# Computed Substitutions in a Two-Helix Minibinder Against a DUF1090 Family Protein

## The site and the starting design

One arginine in the last helix of the target stands out at this site. Its positive charge invites an acidic partner from the binder, but a target glutamate lies only four residues further on, so an acid placed here meets attraction and repulsion together.

The target is a DUF1090 family protein from Serratia; the sequence shown may be one domain of it. The binder is a 68-residue minibinder. Every structure and every outcome below is computed, not measured.

Target sequence: MVKYWLFFVAIVVCSGNVYAQSCAEQQRQVKIQMDYAKQYNNQAEMDRLQNALRDIRLHCEENQQTRRITLQKNIEQRQIALDAAVRSGDQEDIDYARKRLKHEQDRLEGLEH

Starting design: DLEEQFRFFMNLKLEQAEQIRKQLKIFYDGGGGDDDDEQQEKKQIEQALAAVIREIFLIIHLYIHLSN

Structure prediction before any mutation:
Amino acid sequence: MVKYWLFFVAIVVCSGNVYAQSCAEQQRQVKIQMDYAKQYNNQAEMDRLQNALRDIRLHCEENQQTRRITLQKNIEQRQIALDAAVRSGDQEDIDYARKRLKHEQDRLEGLEH
Amino acid sequence: DLEEQFRFFMNLKLEQAEQIRKQLKIFYDGGGGDDDDEQQEKKQIEQALAAVIREIFLIIHLYIHLSN
Repeated sequence: MVKYWLFFVAIVVCSGNVYAQSCAEQQRQVKIQMDYAKQYNNQAEMDRLQNALRDIRLHCEENQQTRRITLQKNIEQRQIALDAAVRSGDQEDIDYARKRLKHEQDRLEGLEH
Repeated sequence: DLEEQFRFFMNLKLEQAEQIRKQLKIFYDGGGGDDDDEQQEKKQIEQALAAVIREIFLIIHLYIHLSN
């Protein structure tokens, strides 16, 4: 019985995509929905989800590569700023620069997981 | 079955919201700056969380209407 499925799918599909999740998590969510659609023998939904999975693989990974390059550049810049702060001897500047570097490193690690 | 489908979609969105909330936490625990790429990313994550919360409310509303 798939009568109610279309109502719930309309809500889920109308969401702006979740660019905040890792590519692996996005693919996992689509695969879970595909398994559910298969259980209800809904081939039209299976086909739609297969296309969504393909789009994620093409666009999300390209977007992540661009973001990785940006974050690596940010880390390099924060390292330079930390070196400058250390040379100045100002502990507040050192603490701030170190915190900023850690933040960018955390962003890169969150992207890869 | 209506309840089974409600539980499936609700659990899916709740898990999604939790993952987005975890990613957003990075921006509140660290020394966030005013870099354009960071501010754009933070805004996109906030918008995504808001959208998922709205979807959760819509799923609940739909369940109540279909249960009547």

The arginine is target R100, and the glutamate is E104. In the starting model, binder D35 and E38 both form salt bridges with R100, while E38 also hydrogen-bonds to target H103. Nearby, binder E41 pairs with target R67 and R107.

Helix 1 of the binder supplies much of the remaining contact. Its F8 packs on target I32 and Y36, E4 hydrogen-bonds to Y40, and E15 forms a salt bridge with R28. Helix 2 adds the greasy residues L58, I59, L62 and L66, which pack near the target's N-terminal segment.

## F8, E15 and the R100 contact

The first design combines F8→Y/E38→D, and it is strongly disfavored by the calculation. In the starting design, F8 packs on target I32 and Y36, while E38 contacts R100, H103 and R107. With both substitutions the model no longer settles on a trustworthy docked arrangement. Aspartate keeps the negative charge but is shorter than glutamate, which may weaken its reach; the pair does not show which substitution matters. The starting design remains the current lead.

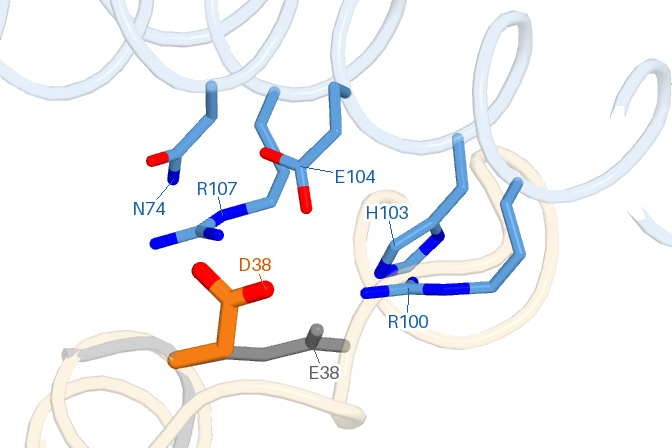
Close-up of E38→D laid onto the earlier design's pose, with the old side chain gray, the new one orange, and target residues N74, R100, H103, E104 and R107 blue. In every panel, a dashed line is a polar contact in that particular model; a bond that most other predictions lack is treated as absent in the text.

D1→Y/E15→Q/E38→D is likewise predicted to destabilize the complex by a large margin. D1 sits in the loop before helix 1 and only brushes target Y4, whereas E15 pairs with R28 and lies close to the like-charged E25. Glutamine removes the charge that pairs with R28, a plausible cost, but three substitutions arrive together and no reliable pose is left to compare. The starting design is still the lead.

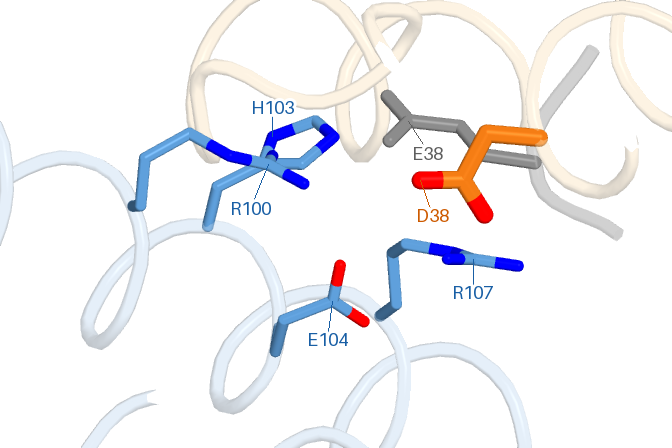
Close-up of E38→D laid onto the earlier design's pose, with target residues R100, H103, E104 and R107.

## The middle of helix 1

Q23→K, made alone, is strongly disfavored by the calculation. Q23 lies on helix 1 and packs on A20 in a target loop. The lysine adds length and positive charge, yet the model gives no dependable placement for it. The old contact is modest, so the contacts do not explain so large a loss. The lead does not change.

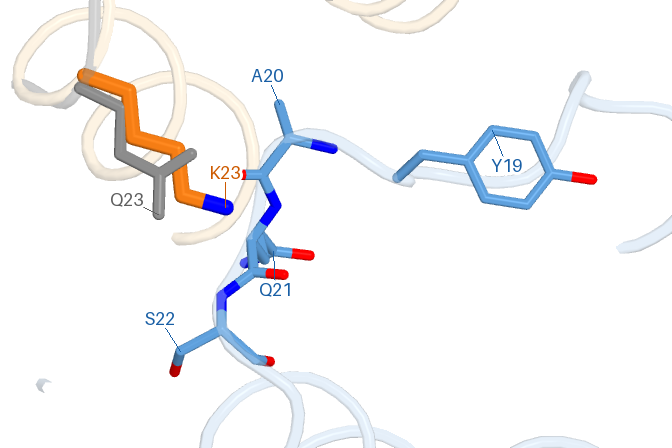
Close-up of Q23→K laid onto the earlier design's pose, with target residues Y19, A20, Q21 and S22.

Q19→K, one helical turn earlier, is predicted to stabilize the complex. Q19 makes only marginal contact with target Q21 and E25; K19 packs on E25 and forms a salt bridge with it, despite sitting near the like-charged R28. Opposite charge at E25 probably accounts for part of the gain. Elsewhere, F27 gains packing on target R107, while Q5 and F9 lose packing on W5 and V9. This design becomes the current lead.

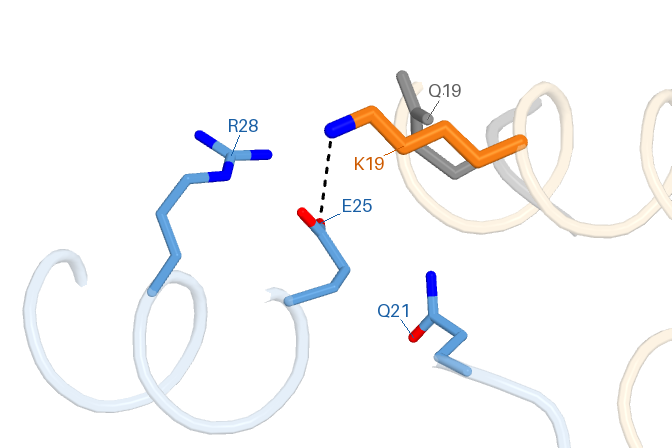
Close-up of Q19→K with target residues Q21, E25 and R28.

## The end of helix 1 beside the arginines

F27→V/E38→D is strongly disfavored by the calculation. In the lead, F27 packs on target R107, and E38 hydrogen-bonds to H103 while packing on H103 and R107. Valine is smaller and has no aromatic ring, so it probably covers R107 less well. The shortened acid changes at the same time, however, and the resulting pose is too uncertain to divide the blame. K19 is kept, and the lead stands.

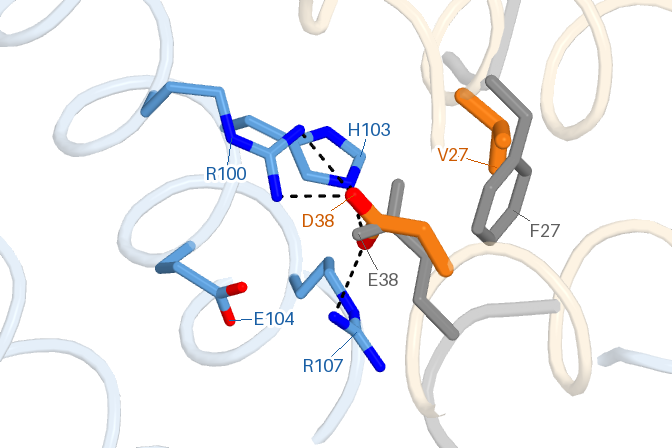
Close-up of E38→D and F27→V with target residues R100, H103, E104 and R107.

F27→Y/G30→F is favored by the calculation. Y27 keeps the packing on target R107 and adds a hydrogen bond to R67. At position 30, glycine has almost no contact with H103, whereas phenylalanine packs on K99, R100 and H103. The added aromatic surface is a likely contributor, though the two substitutions are not separated. E38 also gains a salt bridge with R107, while D37 loses its own and G31 loses a backbone hydrogen bond to R100. Both substitutions carry forward in the new lead.

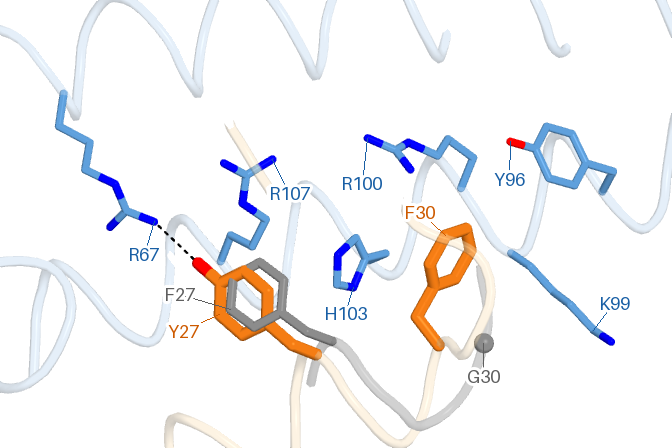
Close-up of G30→F and F27→Y with target residues R67, Y96, K99, R100, H103 and R107.

## Around the Y19 loop

K19→W/Q23→L/A48→Y is predicted to destabilize the complex severely. K19 holds the salt bridge with target E25, Q23 packs on G110, and A48 on helix 2 only skirts V13, C14, N17 and A20. Tryptophan cannot replace lysine's charge opposite E25, which may be one cost. The model finds no convincing pose, and the three effects cannot be told apart. The lead is retained.

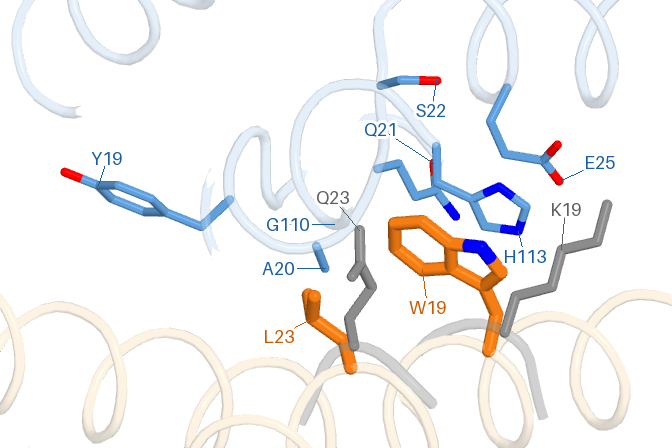
Close-up of K19→W and Q23→L with target residues Y19, A20, Q21, S22, E25, G110 and H113.

Q44→Y is essentially neutral in the calculation. Q44 sits on helix 2 and packs on target Y19, and Y44 packs on the same residue. The unchanged contact is consistent with the flat outcome. The lead keeps Q44.

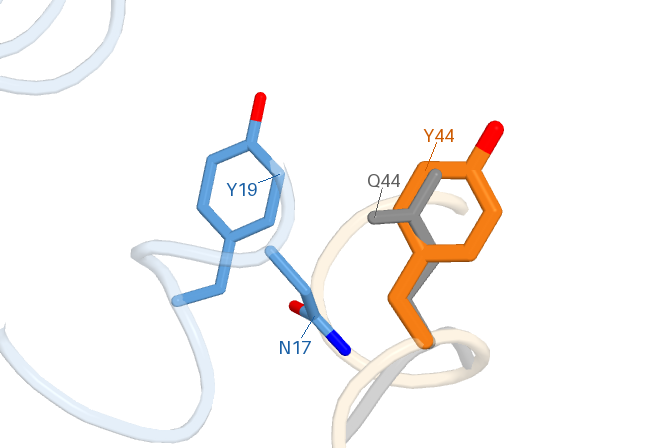
Close-up of Q44→Y with target residues N17 and Y19.

## The start of helix 1 and the E38 contact

E4→W/Q5→F is strongly disfavored by the calculation. Before the change, E4 hydrogen-bonds to target Y40. Q5 hydrogen-bonds to the backbone of K3 and packs on L6, F7, Y36 and Y40. Phenylalanine cannot make the hydrogen bond that Q5's side chain makes, so lost polarity is a reasonable suspicion. With both residues altered and no credible pose, the share of each remains unknown. The lead keeps E4 and Q5.

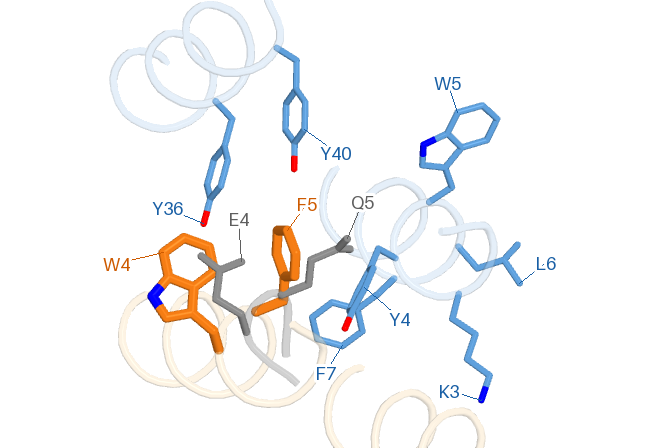
Close-up of Q5→F and E4→W with target residues K3, Y4, W5, L6, F7, Y36 and Y40.

E4→V/E38→V is also predicted to be strongly destabilizing. E4 again gives up its bond to Y40, while E38 gives up salt bridges with target R100 and R107 and a hydrogen bond to H103. Valine has neither charge nor hydrogen-bonding ability in its side chain, so it cannot replace either acid's polar contacts. The model loses a reliable arrangement, and the pair leaves the two positions unresolved. The lead is unaltered.

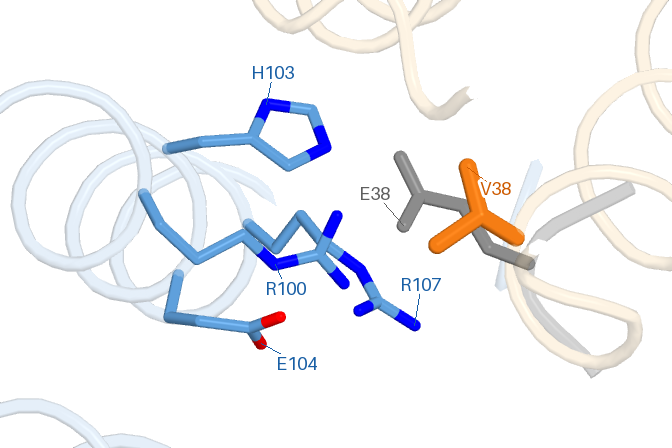
Close-up of E38→V laid onto the earlier design's pose, with target residues R100, H103, E104 and R107.

## Contacts spread over both helices

I26→A/D35→G/I45→F is disfavored by the calculation, plainly but less severely than the designs that lose their pose. I26 packs on target D106, and the smaller A26 has no lasting contact. I45 packs on Y19 and A20, but F45 keeps only A20. Position 35 has no steady contact before or after. D37 gains a salt bridge with R107, yet contacts from K13, I20 and Q23 disappear. Reduced packing may contribute, without identifying a single cause. The lead is not replaced.

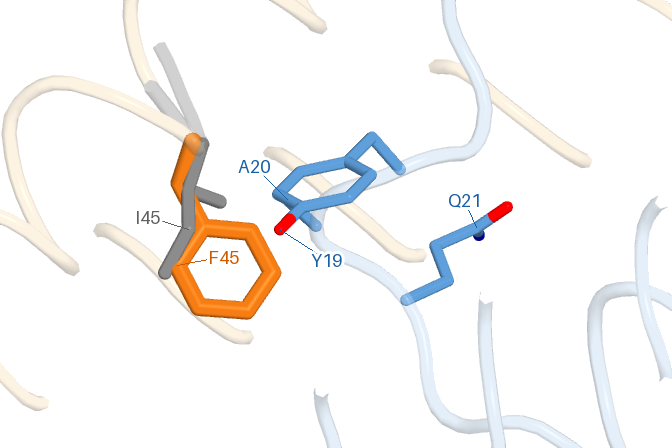
Close-up of I45→F with target residues Y19, A20 and Q21.

F8→V/E15→Y/E55→I is strongly disfavored by the calculation. F8 packs on target I32 and Y36, E15 pairs with R28, and E55 on helix 2 has only marginal contact with V9, I11 and V13. Valine removes an aromatic ring and tyrosine removes a charge; either could hurt, but the combination cannot say which does. No dependable pose emerges, and the lead stays in place.

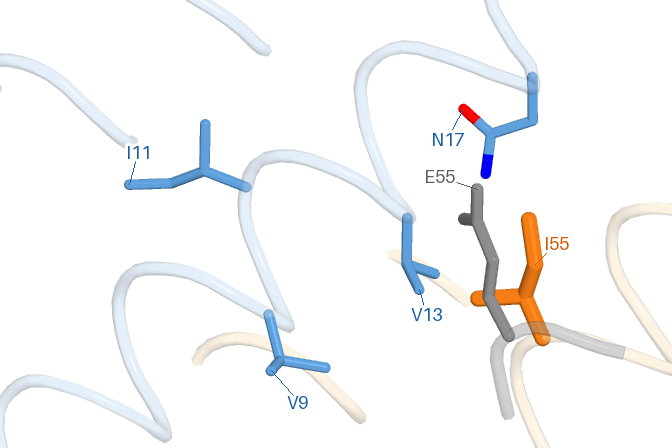
Close-up of E55→I with target residues V9, I11, V13 and N17.

Q23→R/F30→L/E55→Q leaves the prediction about level with the lead. R23 keeps packing on target G110 and adds hydrogen bonds to the backbone of Y19 and G110. L30 retains R100 and H103 but loses K99, while Q55 packs on V13. Gains and losses may offset each other, though the individual effects are hidden. None of the three carries forward.

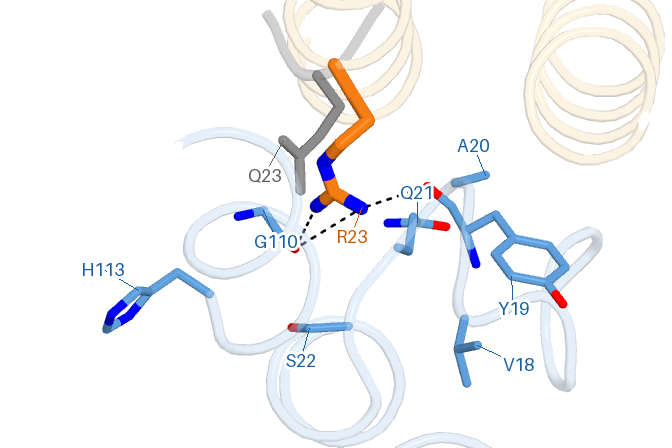
Close-up of Q23→R with target residues V18, Y19, A20, Q21, S22, G110 and H113.

K13→R/Q23→K/Q44→Y is predicted to stabilize the complex. R13 keeps lysine's hydrogen bond to the backbone of target I11 and adds packing on V13. K23 packs on A20 and G110 and hydrogen-bonds to the backbone of both. Y44 still packs on Y19, and that substitution alone is neutral in the earlier lead. The extra contacts at 13 and 23 are therefore the likelier source, but neither is isolated. All three substitutions enter the current lead.

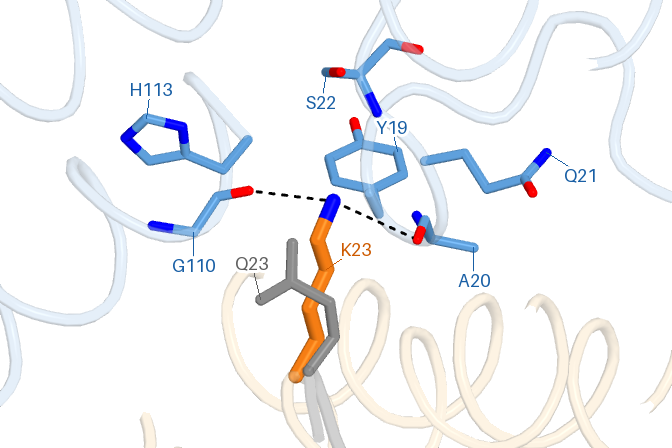
Close-up of Q23→K with target residues Y19, A20, Q21, S22, G110 and H113.

## Positions 8 and 30

F8→L, a single substitution, is strongly disfavored by the calculation. F8 packs on target I32, Q33 and Y36; L8 keeps only Y36. Leucine is greasy but not aromatic, and the lost packing probably matters. Q16 also loses its hydrogen bond to Q29, and E15 comes close to the like-charged E25. The lead keeps F8.

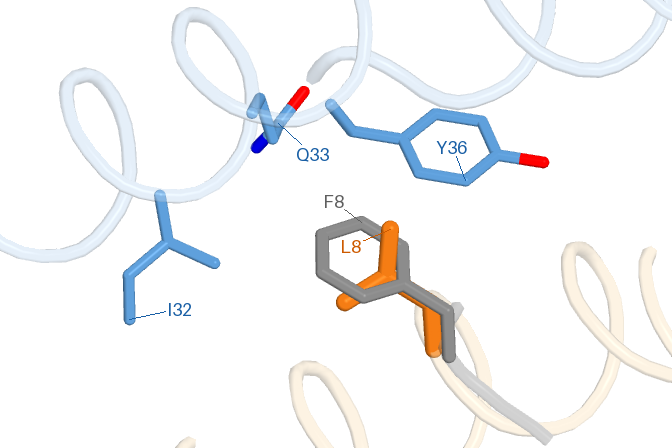
Close-up of F8→L with target residues I32, Q33 and Y36.

F30→Y makes no meaningful difference to the prediction. Y30 preserves the packing on target K99, R100 and H103, and adds a hydrogen bond to R100 along with a backbone hydrogen bond to K99. The contacts do not explain why these additions bring no predicted benefit. The lead keeps F30.

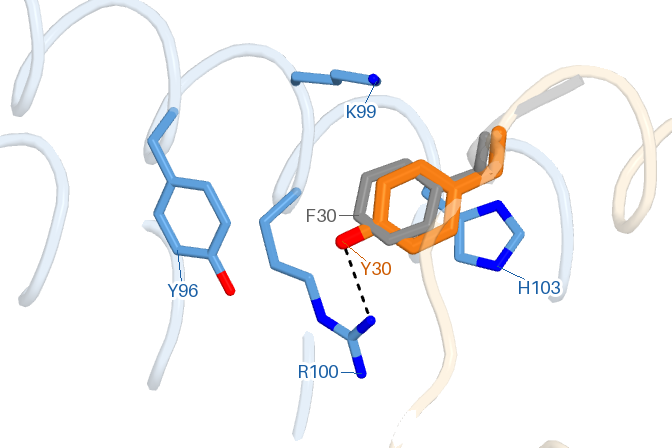
Close-up of F30→Y with target residues Y96, K99, R100 and H103.

## The resulting design

The best design overall is the lead carrying K13→R/Q19→K/Q23→K/F27→Y/G30→F/Q44→Y. It is predicted to be far better than the starting design, with a confidently modelled interface.

Final design: DLEEQFRFFMNLRLEQAEKIRKKLKIYYDFGGGDDDDEQQEKKYIEQALAAVIREIFLIIHLYIHLSN

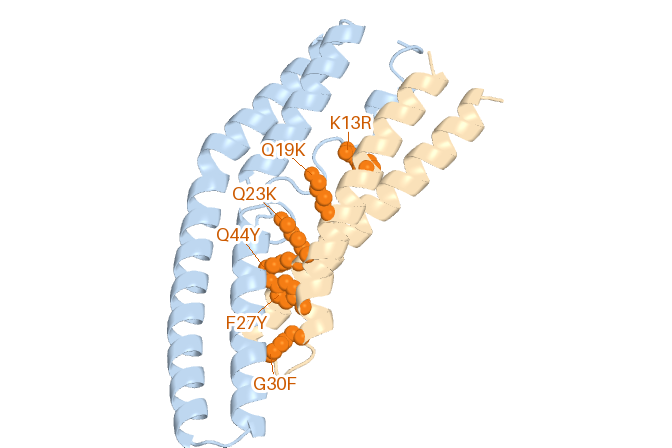
The whole final complex, with the target pale blue, the binder pale orange, and side chains that differ from the start shown as orange spheres.

## What this target wants from a binder

The predictions favor an aromatic anchor at binder position 8, against target I32, Q33 and Y36. Phenylalanine is the best residue tried: leucine alone is strongly disfavored, while tyrosine and valine fail only in combinations. Aromatic size also appears useful at positions 27 and 30, beside R107 and the K99–H103 stretch. Phenylalanine and tyrosine are equivalent at 30 in the prediction, and leucine is tolerated there within a neutral combination.

Charge needs to match its surroundings. Lysine at 19 suits target E25, as its single-substitution gain suggests. Glutamate at 38 faces R100 and R107, and every design that shortens it to aspartate or replaces it with valine scores badly, though always with other changes. Keeping E15 opposite R28, and E4 and Q5 for their polar contacts near the start of helix 1, is the cautious choice on similarly mixed evidence.

Position 23 depends on context. Lysine is strongly disfavored alone in the starting design, yet belongs to a favored combination later, where it reaches the backbone of A20 and G110. A long side chain that can hydrogen-bond there deserves testing within the current sequence, not in isolation from it.

What the predictions advise against is trimming the ring at position 8, or giving up charged and polar partners for greasy side chains. More contacts are no guarantee either, as the neutral result for tyrosine at 30 shows.